# Shaping a minibinder against a YCII-related domain-containing protein

The binder covers a surface of the YCII-related domain-containing protein where a helix runs beside a beta strand. The helix presents a mixture of charged and hydrophobic side chains, while the strand offers small residues and exposed backbone.

Target sequence: MKYMLLIWNRPGFVEELSEEERNAIFSDVDVIMKELTESGELVGGEALAHPSQTRTVRPGAGGAEITDGPFVESKEQFAGYLMVDCETPERAAEIAASWPDVARGVGVLEVRAVMEQAGTEM

Starting binder, a helical protein of 76 residues: SNVSVDAIVNSDTLDDLRDLARSVYRAGGKPEDVEEMKEVLRKLKKKDKKKFIYFVSLASFMFAGNFGVAAELAAQ

Predicted structure:
């Protein structure tokens, strides 16, 4: 089944880290990505640009309205995703727990099943 | 690195891809190094979907804090 791991963290936290801390985070990402590729569980993943580059599109009286910045006014913002195809939701949560944001206490991951897998046979 | 793009693309393992990404990251994303990564991505897209997904995903996370590099790689 496919699971989306939704990454939430404080924008720009990586730039506040020492070079050693940044290298450790990217080493963790590297290890996880290699393991998921070798197991066949990696579907894909992408980091997003800084949330200040977000355009928010909303319904308005005269049609869609566009404003600068993210919809959610929070210190933590949606930062990217990892998608995995694995046997159980527990395996997806295990992968999420290993992600540097969670392991280092600087963010959270939400684990959510992709609807196509919930209703799809072979 | 002195390893050719074709050697990296055709490697039996992910190690050459990973080493390329690390080298470019540590060097600060110099234009010539980023161009090598882009050529590797273009070739992998045609030849090996599994390696393409690995490398583009790794690069996206590794270069998330370097918008110039991230934008160039995302265009592939």
């Amino acid at each position: 089944m496919k699971y989306m791991l939704l990454i939430w963290n404080r924008p720009g936290f990586v730039e506040e880290l020492s070079e050693e801390e940044r290298n450790a985070i990217f080493s963790d990402v590297d290890v996880i990505m290699k393991e998921l590729t070798e197991s066949g569980e990696l579907v894909g993943g992408e980091a997003l640009a800084h949330p200040s580059q977000t355009r928010t599109v909303r319904p308005g009286a005269g049609g869609a309205e566009i404003t600068d910045g993210p919809f959610v006014e929070s210190k933590e913002q949606f930062a990217g995703y990892l998608m995995v195809d694995c046997e159980t939701p527990e395996r997806a949560a295990e992968i999420a727990a290993s992600w540097p944001d969670v392991a280092r206490g600087v963010g959270v991951l939400e684990v959510r099943a992709v609807m196509e897998q919930a209703g799809t046979e072979m | 690195s002195n390893v050719s793009v074709d050697a990296i693309v055709n490697s039996d393992t992910l190690d050459d891809l990973r080493d390329l990404a690390r080298s470019v990251y540590r060097a600060g994303g110099k234009p010539e190094d980023v161009e090598e990564m882009k050529e590797v991505l273009r070739k992998l897209k045609k030849k090996d979907k599994k390696k393409f997904i690995y490398f583009v995903s790794l690069a996206s996370f590794m270069f998330a804090g370097n918008f110039g590099v991230a934008a160039e790689l995302a265009a592939q």

All structures and binding outcomes here come from a computational model, and none has been measured. Each step alters the best design so far, called the reference, and is compared with it.

## Step 1: Leu58 and Phe67

Problem: Binder Leu58 rests against target Asp30, and Phe67 against target Ala49. What follows from changing Leu58 to Lys and Phe67 to Ala?

Solution: Predicted affinity decreases, so the reference stays. Lys58 forms a salt bridge with target Asp30, but binder Arg18 loses its own, and Ala67 makes no lasting contact. The pair may simply swap one bridge for another while giving up packing.

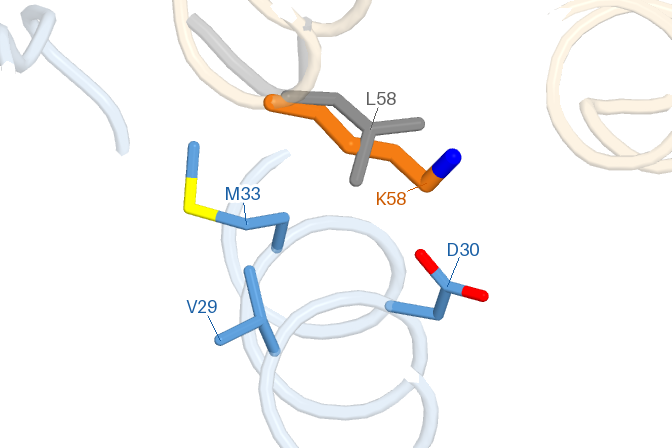
Leu58 to Lys, with the old side chain gray, the new one orange, and target Val29, Asp30 and Met33 blue. These views use one predicted model apiece and draw its polar contacts as dashes; only those that persist from model to model count as bonds in the text.

## Step 2: Ser60 and Phe61

Problem: Binder Ser60 hydrogen-bonds to the backbone of target Ala47, and Phe61 sits among target Ile7, Val29, Gly45, Glu46, Ala47 and Trp99. How do Ser60 to Ala and Phe61 to Leu fare together?

Solution: The variant is predicted to bind far worse and is dropped. It cannot be placed reliably on the target. Losing the hydroxyl, the large ring or both could be responsible.

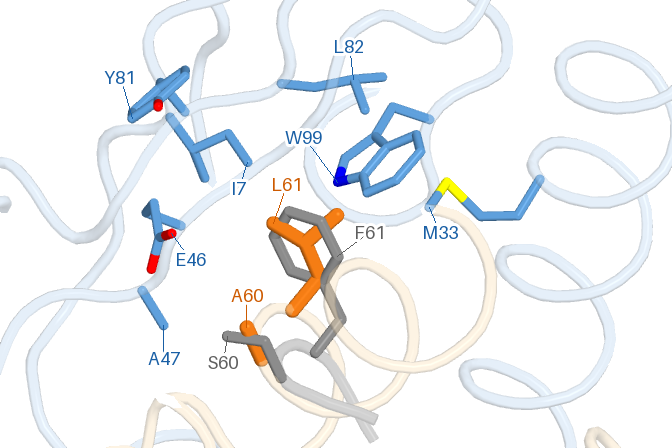
Phe61 to Leu and Ser60 to Ala, near target Ile7, Met33, Ala47 and Trp99.

## Step 3: Leu14

Problem: Leu14, in the binder's second helix, lies against target Lys34 and Thr37. What does Leu14 to Pro do?

Solution: Predicted affinity decreases sharply, and Leu14 stays. No dependable bound arrangement emerges. Proline lacks a backbone amide hydrogen and may distort the helix.

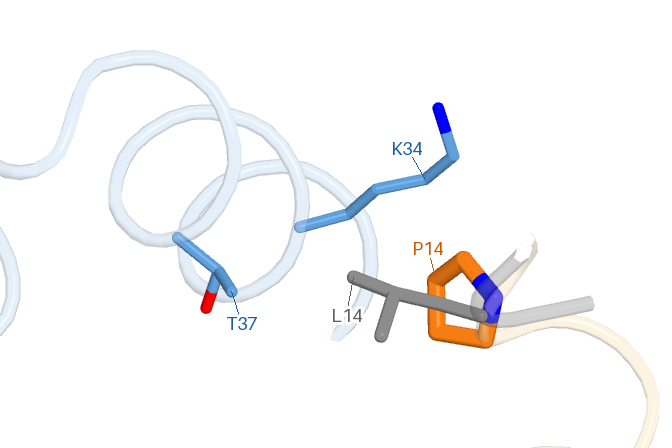
Leu14 to Pro, overlaid on the reference pose beside target Lys34 and Thr37.

## Step 4: Ile53 and Phe61

Problem: In the binder's fourth helix, Ile53 touches target Leu42, and Phe61 reaches target Ile7 and Trp99. What about Ile53 to Val with Phe61 to Glu?

Solution: The pair is predicted to be strongly deleterious and is set aside. The binder's placement becomes uncertain. Putting a charge in a hydrophobic pocket is a likely cost, although the two changes are not separated.

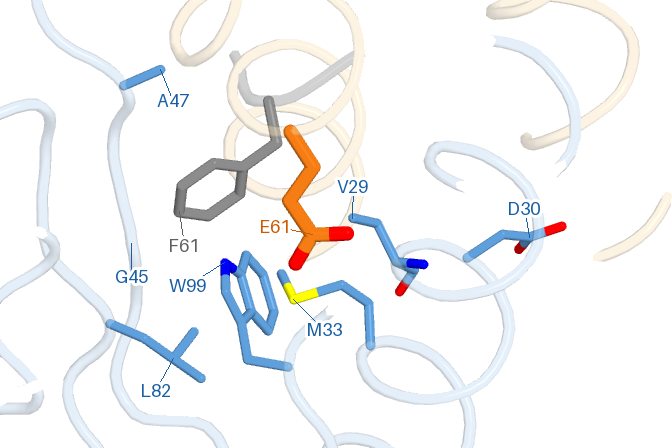
Phe61 to Glu, overlaid on the reference pose among target Val29, Met33, Ala47 and Trp99.

## Step 5: Phe67

Problem: Phe67, in the binder's fifth helix, contacts target Ala49. How does the design respond to changing Phe67 to Glu?

Solution: Predicted affinity increases, and this variant becomes the reference. Glu67 hydrogen-bonds to target Gln53. A polar partner probably suits this spot better than a large ring resting on one alanine.

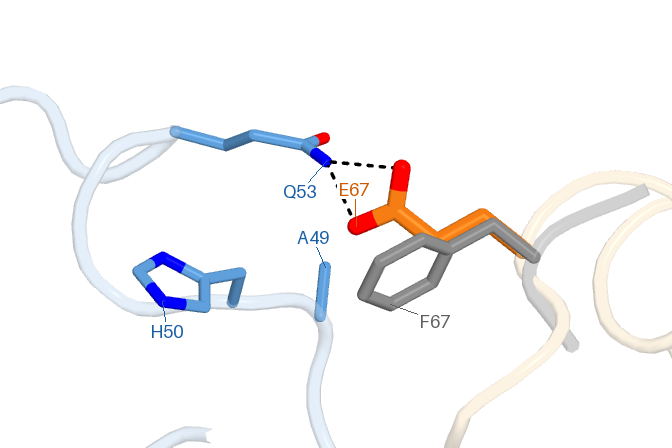
Phe67 to Glu, with target Ala49, His50 and Gln53.

## Step 6: Leu14

Problem: Binder Leu14 leans on target Lys34 and Thr37. What happens on changing Leu14 to Ile, its isomer?

Solution: The change is predicted to impair binding and is not kept. Ile14 touches the same residues, but binder Tyr54 loses its hydrogen bond to target Asp30 and its packing against target Lys34. Branching nearer the backbone may disturb the neighbouring fit.

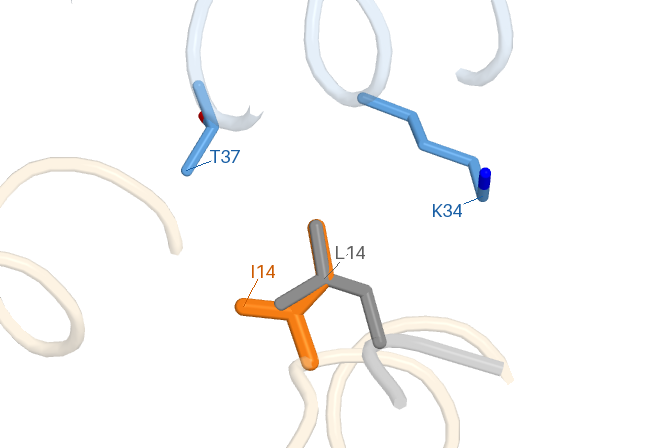
Leu14 to Ile, beside target Lys34 and Thr37.

## Step 7: Arg22

Problem: Arg22, in the binder's second helix, forms a salt bridge with target Asp30. What is the effect of Arg22 to Phe?

Solution: Predicted affinity increases greatly, giving a new reference. Phe22 settles against target Phe26 and Ser27, and binder Tyr25 gains a hydrogen bond to the target's own Arg22. Aromatic packing seems to outweigh the salt bridges lost from binder positions 18 and 22.

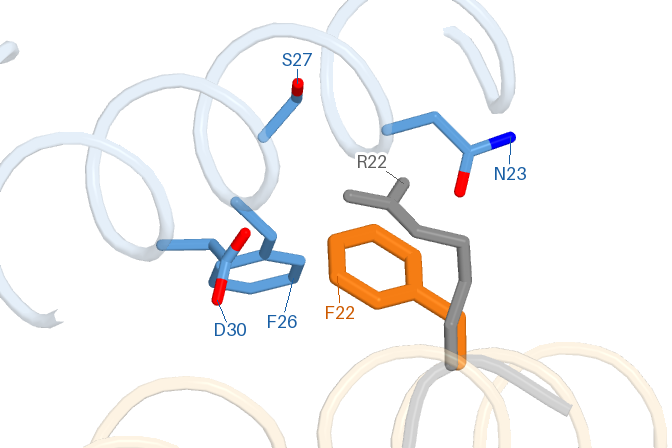
Arg22 to Phe, with target Asn23, Phe26, Ser27 and Asp30.

## Step 8: Ser57

Problem: Binder Ser57 touches target Met33 and Gly45 and hydrogen-bonds to that glycine's backbone. How does Ser57 to Leu compare?

Solution: It is predicted to bind much worse, so serine remains. Leu57 adds contacts with target Leu42 and Gly44, but binder Ser60 loses its bond to target Ala47, and binder Phe61 leaves target Gly45. The extra bulk probably wedges the helix away from the strand.

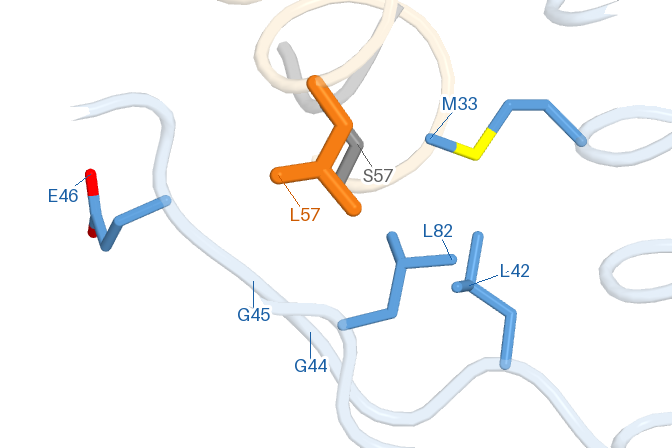
Ser57 to Leu, among target Met33, Leu42, Gly44 and Gly45.

## Step 9: Leu14 and Leu58

Problem: Binder Leu14 meets target Lys34 and Thr37, while Leu58 meets target Asp30. What comes of Leu14 to Tyr with Leu58 to Glu?

Solution: A large decrease in predicted affinity leaves the reference in place. Tyr14 retains only target Thr37, and Glu58 puts a negative charge beside target Asp30. Both lost packing and repulsion may contribute.

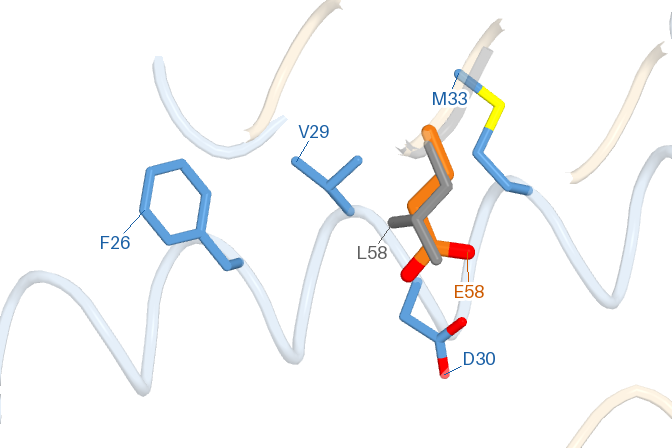
Leu58 to Glu, with target Phe26, Val29, Asp30 and Met33.

## Step 10: Ser57

Problem: Binder Ser57 lies against target Met33 and bonds to the backbone of target Gly45. Where does Ser57 to Thr lead?

Solution: The change is predicted to be neutral and is not carried forward. Thr57 touches both residues without the hydrogen bond. Taken with the leucine result, this suggests that small size matters more here than the bond.

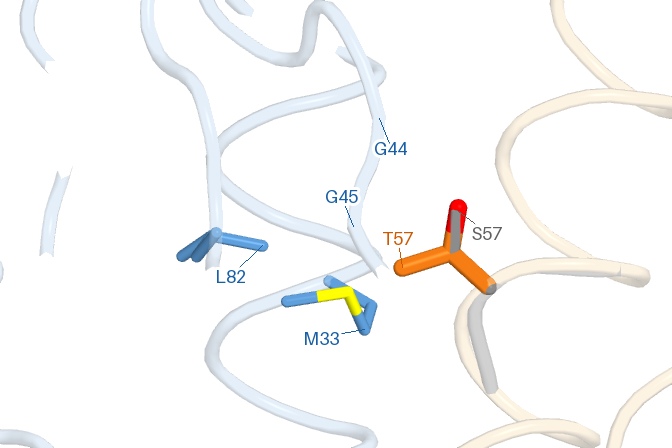
Ser57 to Thr, near target Met33, Gly44 and Gly45.

## Step 11: Asp15 and Arg18

Problem: Binder Asp15 forms a salt bridge with target Lys34, and Arg18 lies across target Asp30 and the similarly charged Lys34. What do Asp15 to Asn and Arg18 to Asp do together?

Solution: They are predicted to impair binding severely, and neither is kept. Asn15 only grazes target Lys34. Asp18 bridges to that lysine but also sits near target Asp30, so repulsion may be part of the cost.

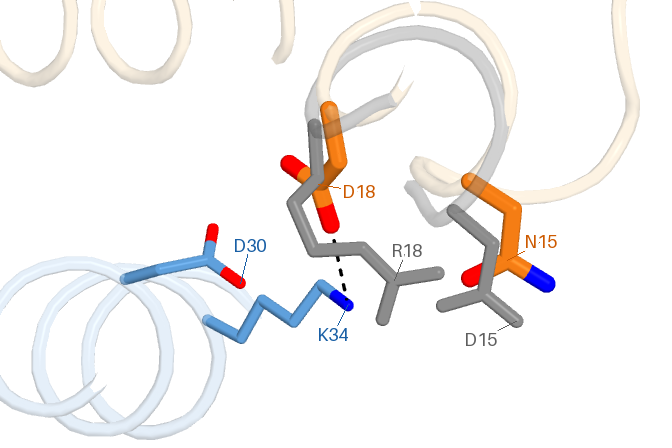
Arg18 to Asp and Asp15 to Asn, with target Asp30 and Lys34.

## Step 12: Asp15

Problem: Binder Asp15 pairs its charge with target Lys34. What results from Asp15 to Gln?

Solution: Predicted affinity is about the same, and the reference stands. Gln15 hydrogen-bonds to target Lys34, while binder Arg18 regains a salt bridge with target Asp30. These contacts may offset the lost charge pair.

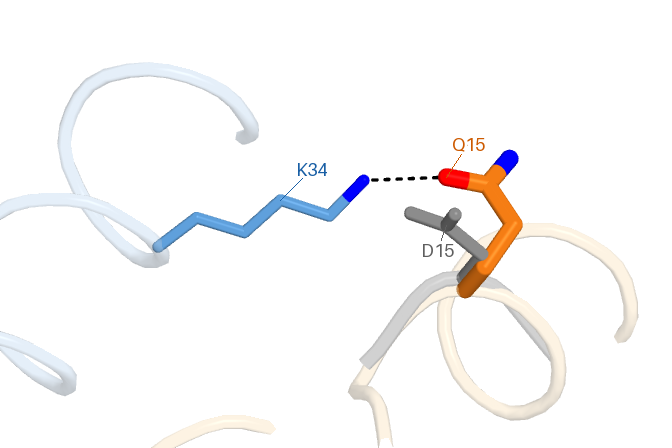
Asp15 to Gln, beside target Lys34.

## Step 13: Met62

Problem: Met62, in the binder's fourth helix, rests on target Phe26. How does Met62 to Thr fare?

Solution: It is predicted to bind about as well, and Met62 stays. Thr62 scarcely reaches the ring, while binder Glu67 gains contacts with target Ala49 and His50. Small losses and gains may cancel.

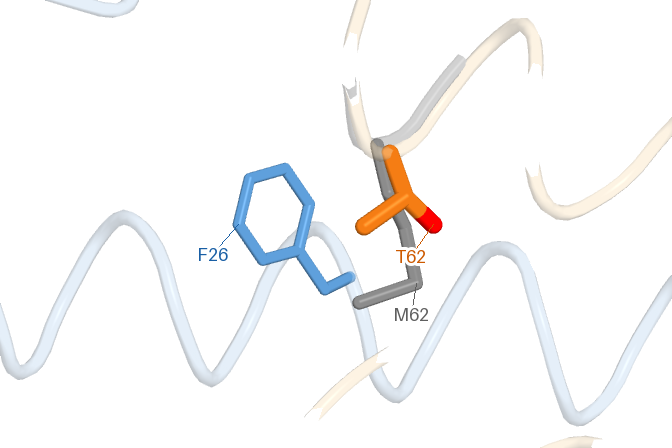
Met62 to Thr, beside target Phe26.

## Step 14: Arg26 and Val56

Problem: Binder Arg26 just brushes target Asn23, and binder Val56 has no consistent target contact. What follows from Arg26 to Asn with Val56 to Lys?

Solution: The pair is predicted to be beneficial, and both changes enter the reference. Asn26 hydrogen-bonds to target Asn23, while Lys56 finds no regular partner on the target. The new bond is a plausible reason, but neither change is tested alone.

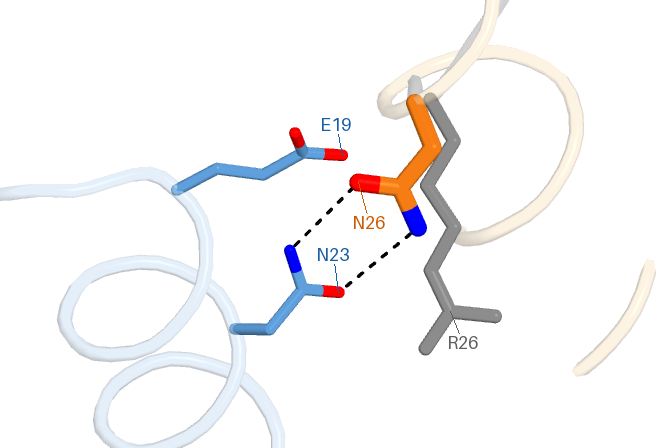
Arg26 to Asn, with target Glu19 and Asn23.

## Step 15: Arg18 and Gly65

Problem: Binder Arg18 spans target Asp30 and Lys34, and Gly65, in a binder loop, lightly touches target Glu15. What about Arg18 to Asn with Gly65 to Tyr?

Solution: Predicted affinity decreases steeply, and the variant is discarded. Asn18 keeps both contacts and hydrogen-bonds to target Asp30, while Tyr65 still hardly meets the target. The contacts do not explain the loss, though the loop may need glycine's flexibility.

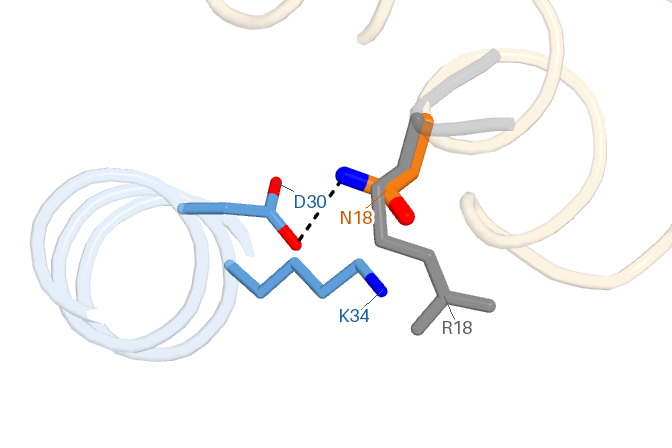
Arg18 to Asn, with target Asp30 and Lys34.

## Step 16: Asn26 and Tyr54

Problem: Binder Asn26 hydrogen-bonds to target Asn23. Binder Tyr54 bonds to target Asp30 and covers target Met33, Lys34 and Thr37. How do Asn26 to Ile and Tyr54 to Thr affect the design?

Solution: Together they are predicted to be highly deleterious, so the reference holds. Ile26 has no lasting contact, and Thr54 touches and bonds to target Thr37 alone. Losses at either position could account for the result.

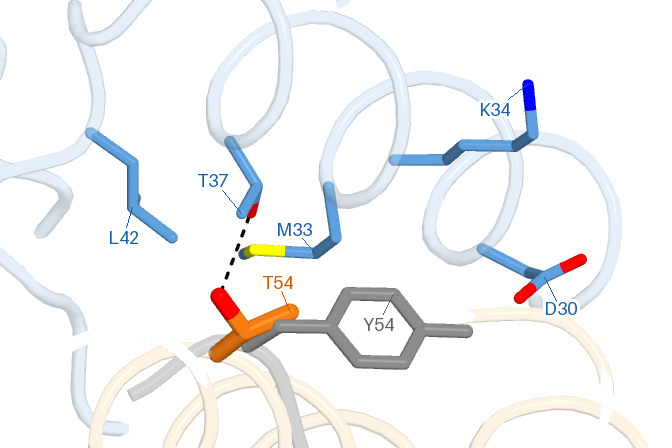
Tyr54 to Thr, among target Asp30, Met33, Lys34 and Thr37.

## Step 17: Arg18

Problem: Binder Arg18 lies along target Asp30 and Lys34. What does Arg18 to Ser do?

Solution: The change is predicted to be neutral and is not adopted. Ser18 hydrogen-bonds to target Lys34, and binder Phe22 gains contact with target Asp30. Arginine thus appears dispensable, so its removal alone is unlikely to explain steps 11 and 15.

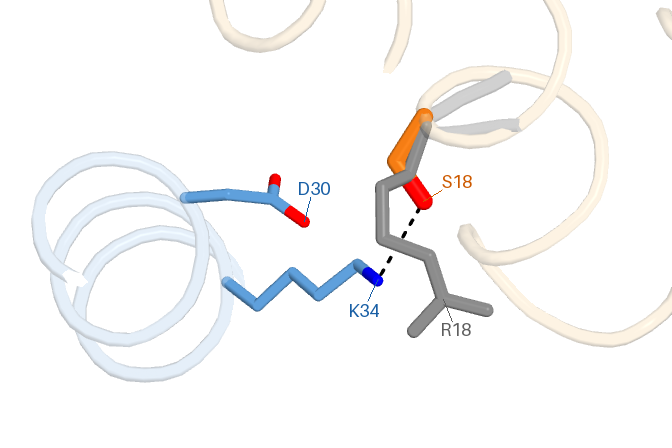
Arg18 to Ser, with target Asp30 and Lys34.

## Step 18: Met62

Problem: Binder Met62 sits against target Phe26. What is the effect of Met62 to Glu?

Solution: The variant is predicted to bind worse and is not kept. Glu62 still touches the ring, but binder Asn26 loses its bond to target Asn23. Since threonine is tolerated, the likely difficulty is a negative charge against an aromatic surface.

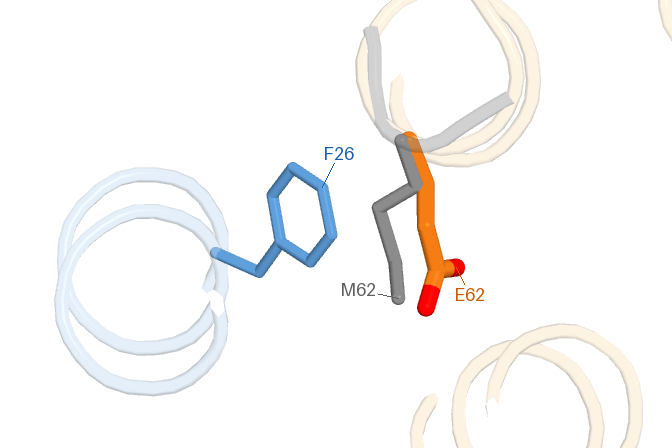
Met62 to Glu, beside target Phe26.

## What this target wants from a binder

The best design is the reference from step 14, which is predicted to bind far better than the start. It carries Arg22 to Phe, Arg26 to Asn, Val56 to Lys and Phe67 to Glu.

Final sequence: SNVSVDAIVNSDTLDDLRDLAFSVYNAGGKPEDVEEMKEVLRKLKKKDKKKFIYFKSLASFMFAGNEGVAAELAAQ

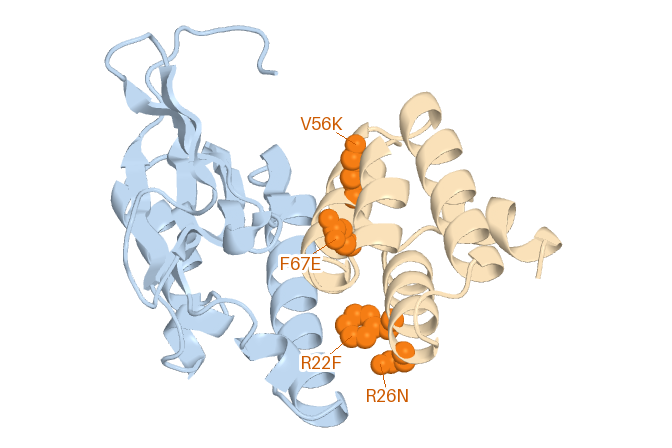
The final complex, with the target pale blue, the binder pale orange, and side chains that differ from the start as orange spheres.

The predictions favor an interface carried by the binder's second and fourth helices, with aromatic side chains at its centre. Binder Phe22, against target Phe26 and Ser27, has the clearest support. Binder Phe61 fills the pocket by target Ile7 and Trp99, and binder Tyr54 covers the target helix, although both are changed only in pairs. Leucine is preferred at binder position 14, and position 57 needs a small residue, serine or threonine, against the target strand.

Around this centre, the predictions favor polar partners: binder Glu67 near target Gln53, and binder Asn26, introduced together with Lys56, near target Asn23. Binder positions 15, 18 and 62 are more forgiving, accepting glutamine, serine and threonine respectively.

On the binder, the predictions argue against proline or isoleucine at 14, bulk at 57 and glutamate at 62. Paired changes also caution, less directly, against acidic residues at 18 or 58 beside target Asp30, a charge at 61, and giving up the rings at 54 and 61.